# Tuning a minibinder against a Herbaspirillum DUF4304 protein

The target was a DUF4304 domain-containing protein from Herbaspirillum, possibly a single domain of it.

Target sequence: MIEKTKFKKIFGEVFSGSGFAKKGQRWLLPGKDAIVVVNLQKSDFAEKFYVNIGIWLRALGESEFPQENHCQIQVRLGSLFAEHVSLIDKACSLELAEQSDIDELLTILRERLVPFCRLSLTLEGLRQHAEAKLFVGALIFKQARDLLEIA

Starting minibinder: MKLTENEKKAIKALRELANNPKYLEQLDESDVDAIATKKEVNLKDPRIRKEFLKGFRKGKKAIQ

Predicted starting complex, target first:
């Protein structure tokens, strides 16, 4: 019920208004210890998007504009906030999403995801996320597990 | 011998990992569920999960 281009624009406005810099299909937030990357991944099998979050740890290598799938920590929005997974999936389905679904998604992005990203800019914040079990569904490279002391 | 769509996705995901050895080198078995999620592979069926892990291990061994 929403065109791809319109969805991307509405989605991106959250991050542009929150201090992220856009590069291609990625929104980046550089910080002291990390660079956070948000992108939209189009499903290979349906007219839907997935919201991916990557966290590039500066101690583990140099990069200015890392791609999400090169980050040492990678997690999907629906895995990060699993209590909202059904809403997130529906809001990101271009054929099924209603305006109320999109409005709720934008609320989650502004009130949950953006604060998560800001706290992820320091090692201390990342360790707090790990303690809060936010990375259980994440892909985490070995060097990042060692640095953050994750099992 | 017909593969389900999920089985086709699993094979494709493992092939993509095998074709990117520097990426695969950074991963281990604790990442398998996250990898499957990113590749849209369903691992709820224990037989599929077992075969996916077997393929992952094979890929890891090949880059040693």
């Amino acid at each position: 019920m929403i065109e791809k281009t319109k969805f991307k624009k509405i989605f991106g406005e959250v991050f542009s208004g929150s201090g992220f810099a856009k590069k291609g299909q990625r929104w980046l937030l550089p910080g002291k210890d990390a660079i956070v990357v948000v992108n939209l991944q189009k499903s290979d099998f349906a007219e839907k998007f997935y919201v991916n979050i990557g966290i590039w740890l500066r101690a583990l290598g140099e990069s200015e504009f890392p791609q999400e799938n090169h980050c040492q920590i990678q997690v999907r929005l629906g895995s990060l906030f699993a209590e909202h997974v059904s809403l997130i999936d529906k809001a990101c389905s271009l054929e099924l999403a209603e305006q109320s679904d999109i409005d709720e998604l934008l609320t989650i992005l502004r009130e949950r995801l953006v604060p998560f990203c800001r706290l992820s800019l320091t090692l201390e914040g990342l360790r707090q996320h790990a303690e809060a079990k936010l990375f259980v569904g994440a892909l985490i490279f070995k060097q990042a597990r060692d640095l953050l002391e994750i099992a | 011998m017909k593969l389900t769509e999920n089985e086709k996705k699993a094979i494709k995901a493992l092939r993509e990992l095998a074709n990117n050895p520097k990426y695969l080198e950074q991963l281990d078995e604790s990442d398998v569920d996250a990898i499957a999620t990113k590749k849209e592979v369903n691992l709820k069926d224990p037989r599929i999960r077992k075969e996916f892990l077997k393929g992952f291990r094979k890929g890891k061994k090949a880059i040693q």

All structures were modelled, and every effect on binding described here came from a computed interface score rather than an experiment.

## Helix 3 and the loop before it

The first mutant carried K38→N in the binder's third helix. K38 had formed a salt bridge with target E68, a hydrogen bond to target Q74 and a backbone hydrogen bond to target R76. The predicted effect was negative. Of these contacts, N38 kept only the backbone bond, although binder Q26 gained packing against target Q143. Asparagine is short and neutral, so it probably lacked both the reach and the charge that suited this site.

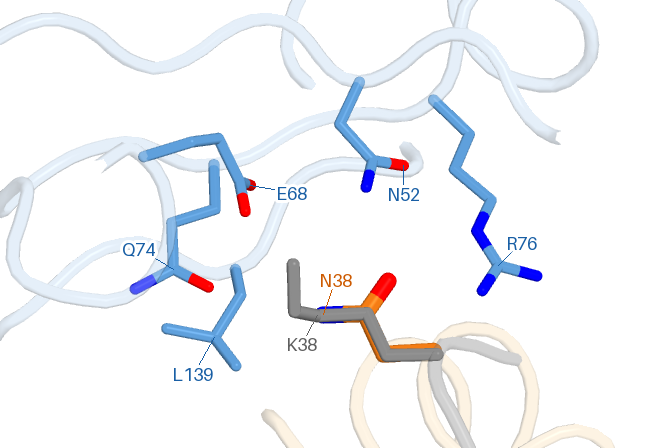
K38→N near target E68, Q74 and R76, with the old side chain in gray, the new one in orange and target residues in blue. In every panel, a dashed line is a polar contact in that particular model; the description keeps to bonds found in a majority of the models.

L27→A changed a binder loop residue that had rested against target L139 and F141. This mutant scored far below the starting design, and no reliable bound structure emerged. A methyl group covers much less hydrophobic surface than leucine does, which suggested that the complex depended on this patch being filled.

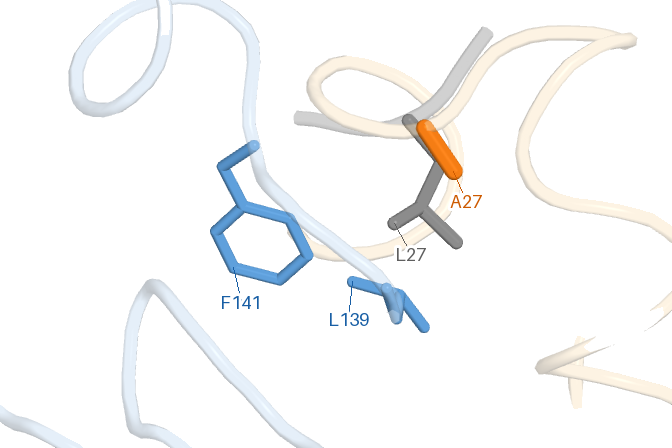
L27→A beside target L139 and F141.

## Helix 1 and the surface around target F45

In the binder's first helix, K9→R replaced a lysine that lay against target F45. The predicted effect was positive, and this mutant became the current lead. R9 also packed against F45, so the contacts did not explain the gain, though arginine's flat guanidinium group may have suited the aromatic ring better.

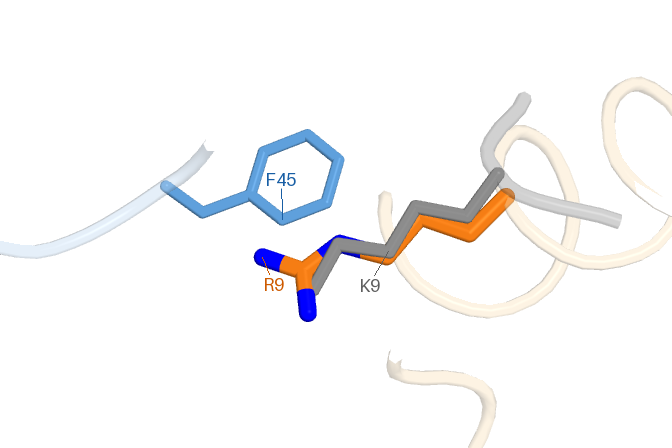
K9→R next to target F45.

The next mutant combined R9→K, A34→T and E40→K. Binder R9 had touched target F45, and A34 had sat against target A138 and L139. Binder E40, in the loop after helix 3, had hydrogen-bonded to target S43, Y50 and the D44 backbone while packing against S43, F45 and Y50. Together the substitutions scored far below the current lead, and the binder could not be placed with confidence. Reversing the charge at position 40 or crowding position 34 could have been responsible, but the effects could not be separated.

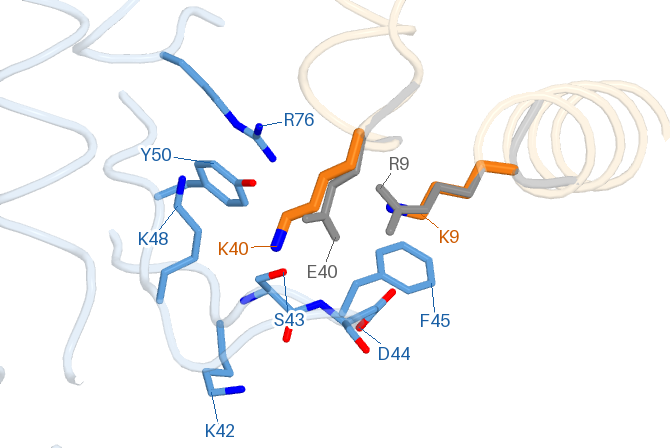
E40→K and R9→K near target S43, D44, F45 and Y50, with the mutant overlaid on the earlier design's pose.

## The middle of the binder and target residues 138–145

D31→V altered a helix 3 aspartate that had packed against target L139, hydrogen-bonded to the backbone of target I140 and formed a salt bridge with target R145. Its predicted effect was strongly negative, and the model gave no dependable pose. Valine's side chain cannot hydrogen-bond, so it may have left the I140 backbone without a partner. Its branched shape also tends to fit poorly in helices.

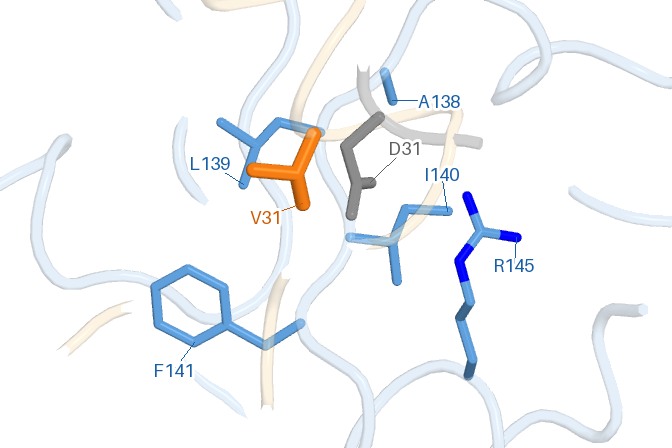
D31→V near target L139, I140 and R145, with the mutant overlaid on the earlier design's pose.

L27→V, D31→I and K38→E were then made together. The original residues had engaged target L139 and F141 (L27), target L139, I140 and R145 (D31), and target E68 and Q74 (K38). The mutant fell far below the current lead, with no trustworthy arrangement of the complex. Each substitution was a plausible cause: valine shortened a hydrophobic contact, isoleucine removed a polar group, and glutamate brought negative charge toward E68.

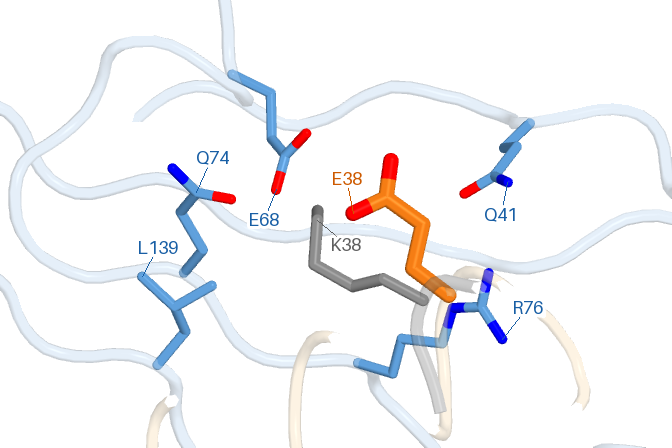
K38→E near target E68, Q74 and R76, with the mutant overlaid on the earlier design's pose.

Another mutant carried Y23→I, D31→N and K58→A. Y23, in binder helix 2, had packed against target F141, and D31 had contacted target L139, I140 and R145. K58, in helix 4, had no consistent contact with the target. This combination scored above the current lead and replaced it, so all three substitutions were carried forward.

I23 still packed against F141, and A58 still made no stable contact. N31 kept the bond to the I140 backbone but gave up the L139 packing and the R145 salt bridge. Binder Q26 gained packing on target Q143 and a hydrogen bond to its backbone, while K38 gained packing on target Q74. No single substitution could be credited. Set beside the valine result, however, this suggested that hydrogen bonding mattered more than charge at position 31.

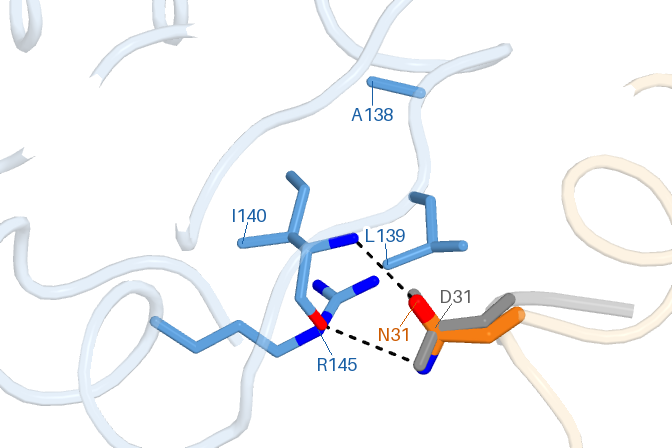
D31→N beside target A138, L139, I140 and R145.

E29→D shortened a helix 3 side chain that had made no lasting contact with the target. The predicted effect was essentially neutral, and the current lead was retained. D29 did not engage the target either, although binder A34 lost its packing on target A138. Keeping the same charge at a position outside the interface probably left little to disturb.

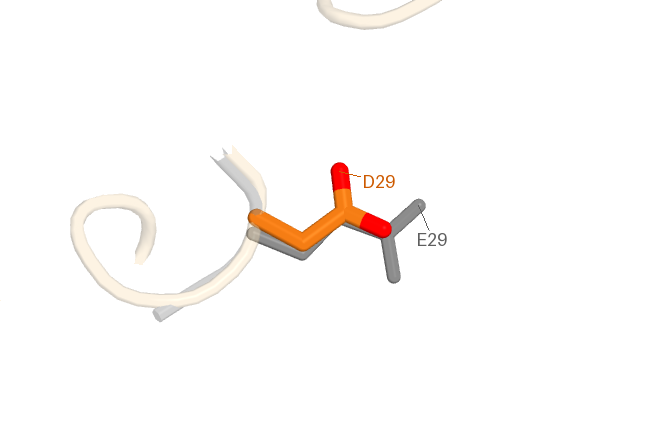
E29→D, with no target residue close enough to be drawn.

## Position 9 and the other contact sites

R9→E, I23→Y and E40→D came next, as one mutant. R9 and I23 had packed against target F45 and F141, respectively, and E40 had bonded to target S43, Y50 and the D44 backbone. The predicted effect was large and negative.

E9 and Y23 kept the same aromatic partners. D40 still packed against F45 and Y50, kept the Y50 hydrogen bond and gained a salt bridge with target R76, but it lost S43 and the D44 backbone. The shorter acid may have been unable to span the site, although the other two substitutions could also have contributed.

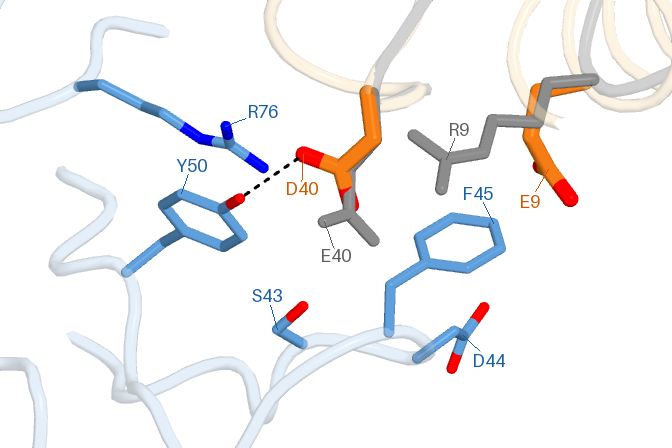
E40→D and R9→E among target S43, D44, F45, Y50 and R76.

Three tyrosines entered with R9→Y, Q26→Y and K38→Y. R9 had lain against target F45. Q26 had packed against target F141 and Q143 and bonded to the backbones of K142 and Q143, while K38 had engaged target E68, Q74 and R76. The mutant scored far below the current lead, and its placement on the target was uncertain. Bulky rings may have been hard to accommodate, and tyrosine could not replace lysine's charge, but the cause was not isolated.

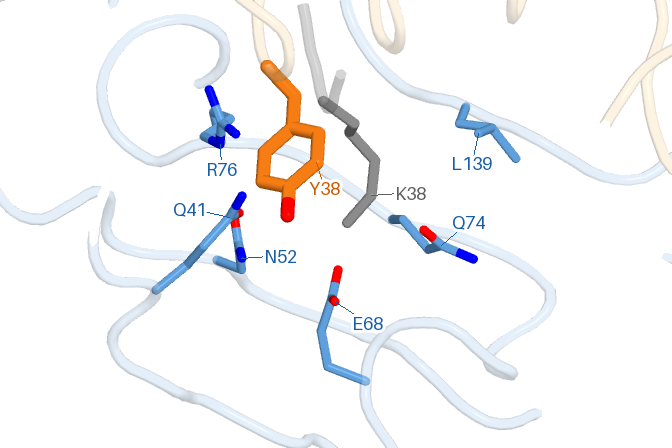
K38→Y near target E68, Q74 and R76, with the mutant overlaid on the earlier design's pose.

R9→Y was also combined with N31→M and K38→T. These replaced the residues that had touched target F45, bonded to the target I140 backbone and paired with target E68, respectively. A strongly negative effect was predicted.

The binder shifted on the target. Y9 packed against F45 and bonded to target S43, but M31 only grazed I140 and its neighbours. T38 kept the backbone bond to target R76 and touched target L139, while losing E68 and Q74. Elsewhere, new contacts included a salt bridge from binder E40 to R76, and losses included the bond from binder S30 to target R145. The new contacts probably could not make up for the polar ones lost at positions 31 and 38.

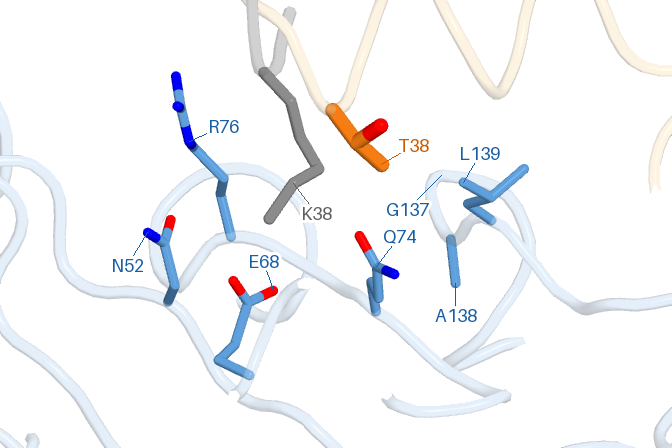
K38→T among target E68, Q74, R76 and L139.

R9→Q was made on its own, replacing the arginine that had packed against target F45. It scored above the current lead and was carried forward. Q9 kept the F45 packing and added a hydrogen bond to target D44, and binder K12 formed a salt bridge with that same aspartate. Glutamine seemed long enough to lie against the ring while placing its amide beside D44.

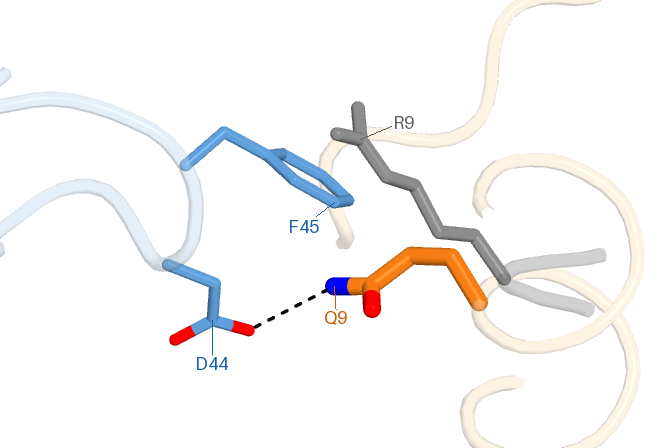
R9→Q beside target D44 and F45.

## Target residues 41–50 and the neighbouring strand

K38→N was revisited in this new background. Here K38 had paired with target E68, packed against and bonded to target Q74, and made backbone bonds to target Q41 and R76. The mutant scored below the current lead. N38 kept the hydrogen bonds, including the one to Q74, but lost the salt bridge and the Q74 packing. Contact with target L139 also passed from binder I35 to N31. Both asparagine mutants lacked the E68 salt bridge, making its loss the likeliest shared cause.

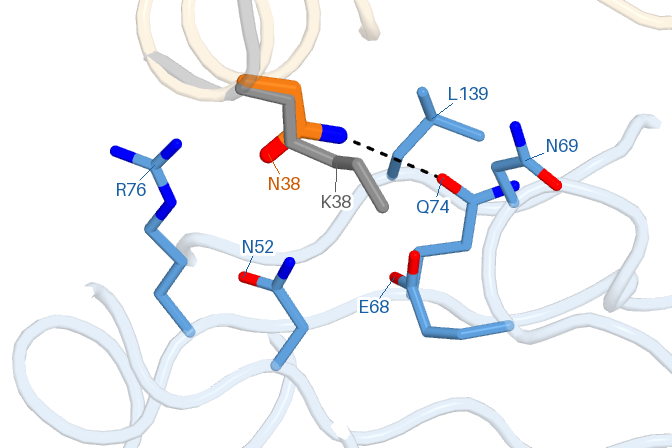
K38→N near target E68, N69, Q74 and R76.

E40→V replaced the glutamate that had bonded to target S43, Y50 and the D44 backbone and packed against S43, F45 and Y50. The predicted effect was sharply negative. V40 still touched F45 and Y50 but made no hydrogen bonds, and binder Q9 and K12 both lost their links to D44. Hydrophobic contact alone appeared insufficient here.

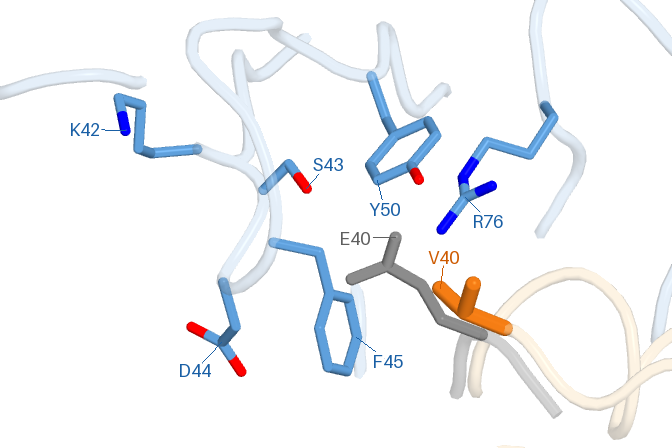
E40→V among target S43, D44, F45 and Y50.

E40→Q kept the side chain's length while removing its charge. Besides making its hydrogen bonds, E40 had sat close to the like-charged target D44. This mutant also landed far below the current lead. Q40 packed against target S43, D44 and Y50 and kept the D44 backbone bond. However, it lost the S43 and Y50 hydrogen bonds and the F45 packing, and binder K12 lost its salt bridge. A carboxylate is a strong acceptor for hydroxyl groups, and that benefit probably outweighed any repulsion from D44.

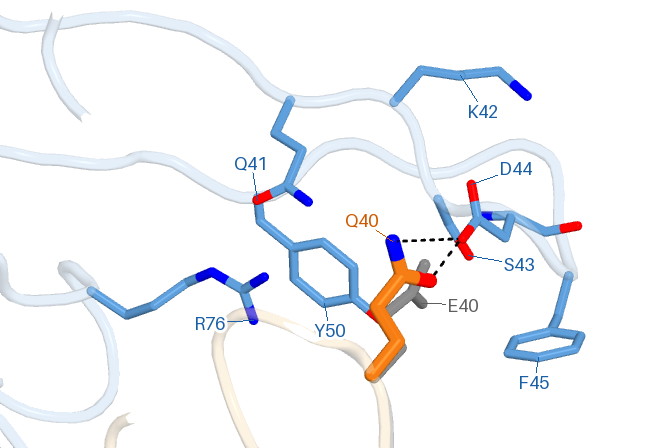
E40→Q among target S43, D44, F45 and Y50.

Q9→K restored the starting residue in place of the glutamine that had touched target F45 and bonded to target D44. Its predicted effect was negative. K9 packed against F45 but did not bond to D44, despite their opposite charges, and contact with target L139 again moved from binder I35 to N31. This supported the idea that a well-placed amide served better here than a positive charge.

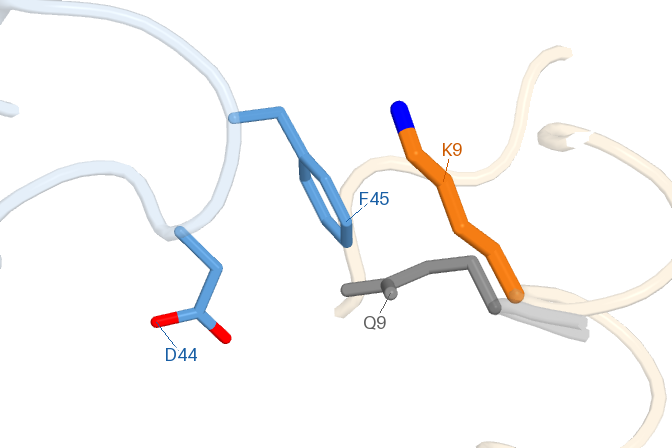
Q9→K beside target D44 and F45.

## The whole interface

The best design was the lead established by R9→Q. It differed from the start by K9→Q, Y23→I, D31→N and K58→A, scored far above it, and had a confidently predicted interface.

Final minibinder: MKLTENEKQAIKALRELANNPKILEQLDESNVDAIATKKEVNLKDPRIRKEFLKGFRAGKKAIQ

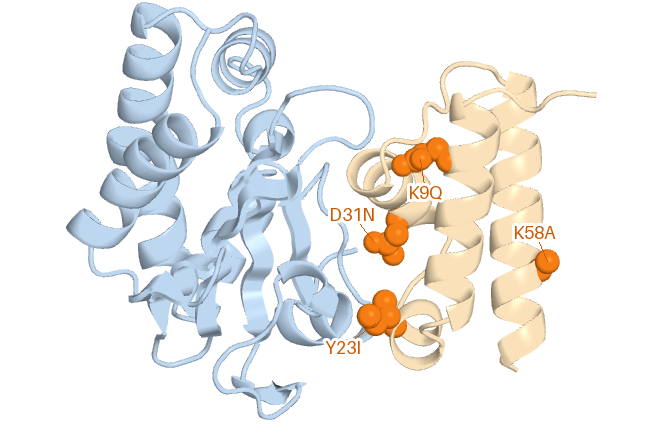
The final complex, with the target in pale blue, the binder in pale orange and the side chains that differ from the start as orange spheres.

The predictions favored a binder that covered the target's hydrophobic L139 and F141 and supplied well-placed polar partners around them. Binder position 27 was best kept as leucine, with isoleucine at 23 sharing F141 and A34 and I35 sharing L139. Position 31 appeared to need a small polar side chain able to bond to the target I140 backbone, while Q26 held the backbone of target K142 and Q143.

Elsewhere, the models preferred lysine at binder position 38 to reach target E68 and Q74, and glutamate at 40 to bond to target S43 and Y50. Glutamine at 9 suited target F45 and D44, supported by K12.

The predictions argued against shrinking L27, making position 31 hydrophobic, giving up the long positive side chain at 38, or replacing E40, even with glutamine. Substitutions tried only in combination, including Y23→I and K58→A, remained of uncertain individual value.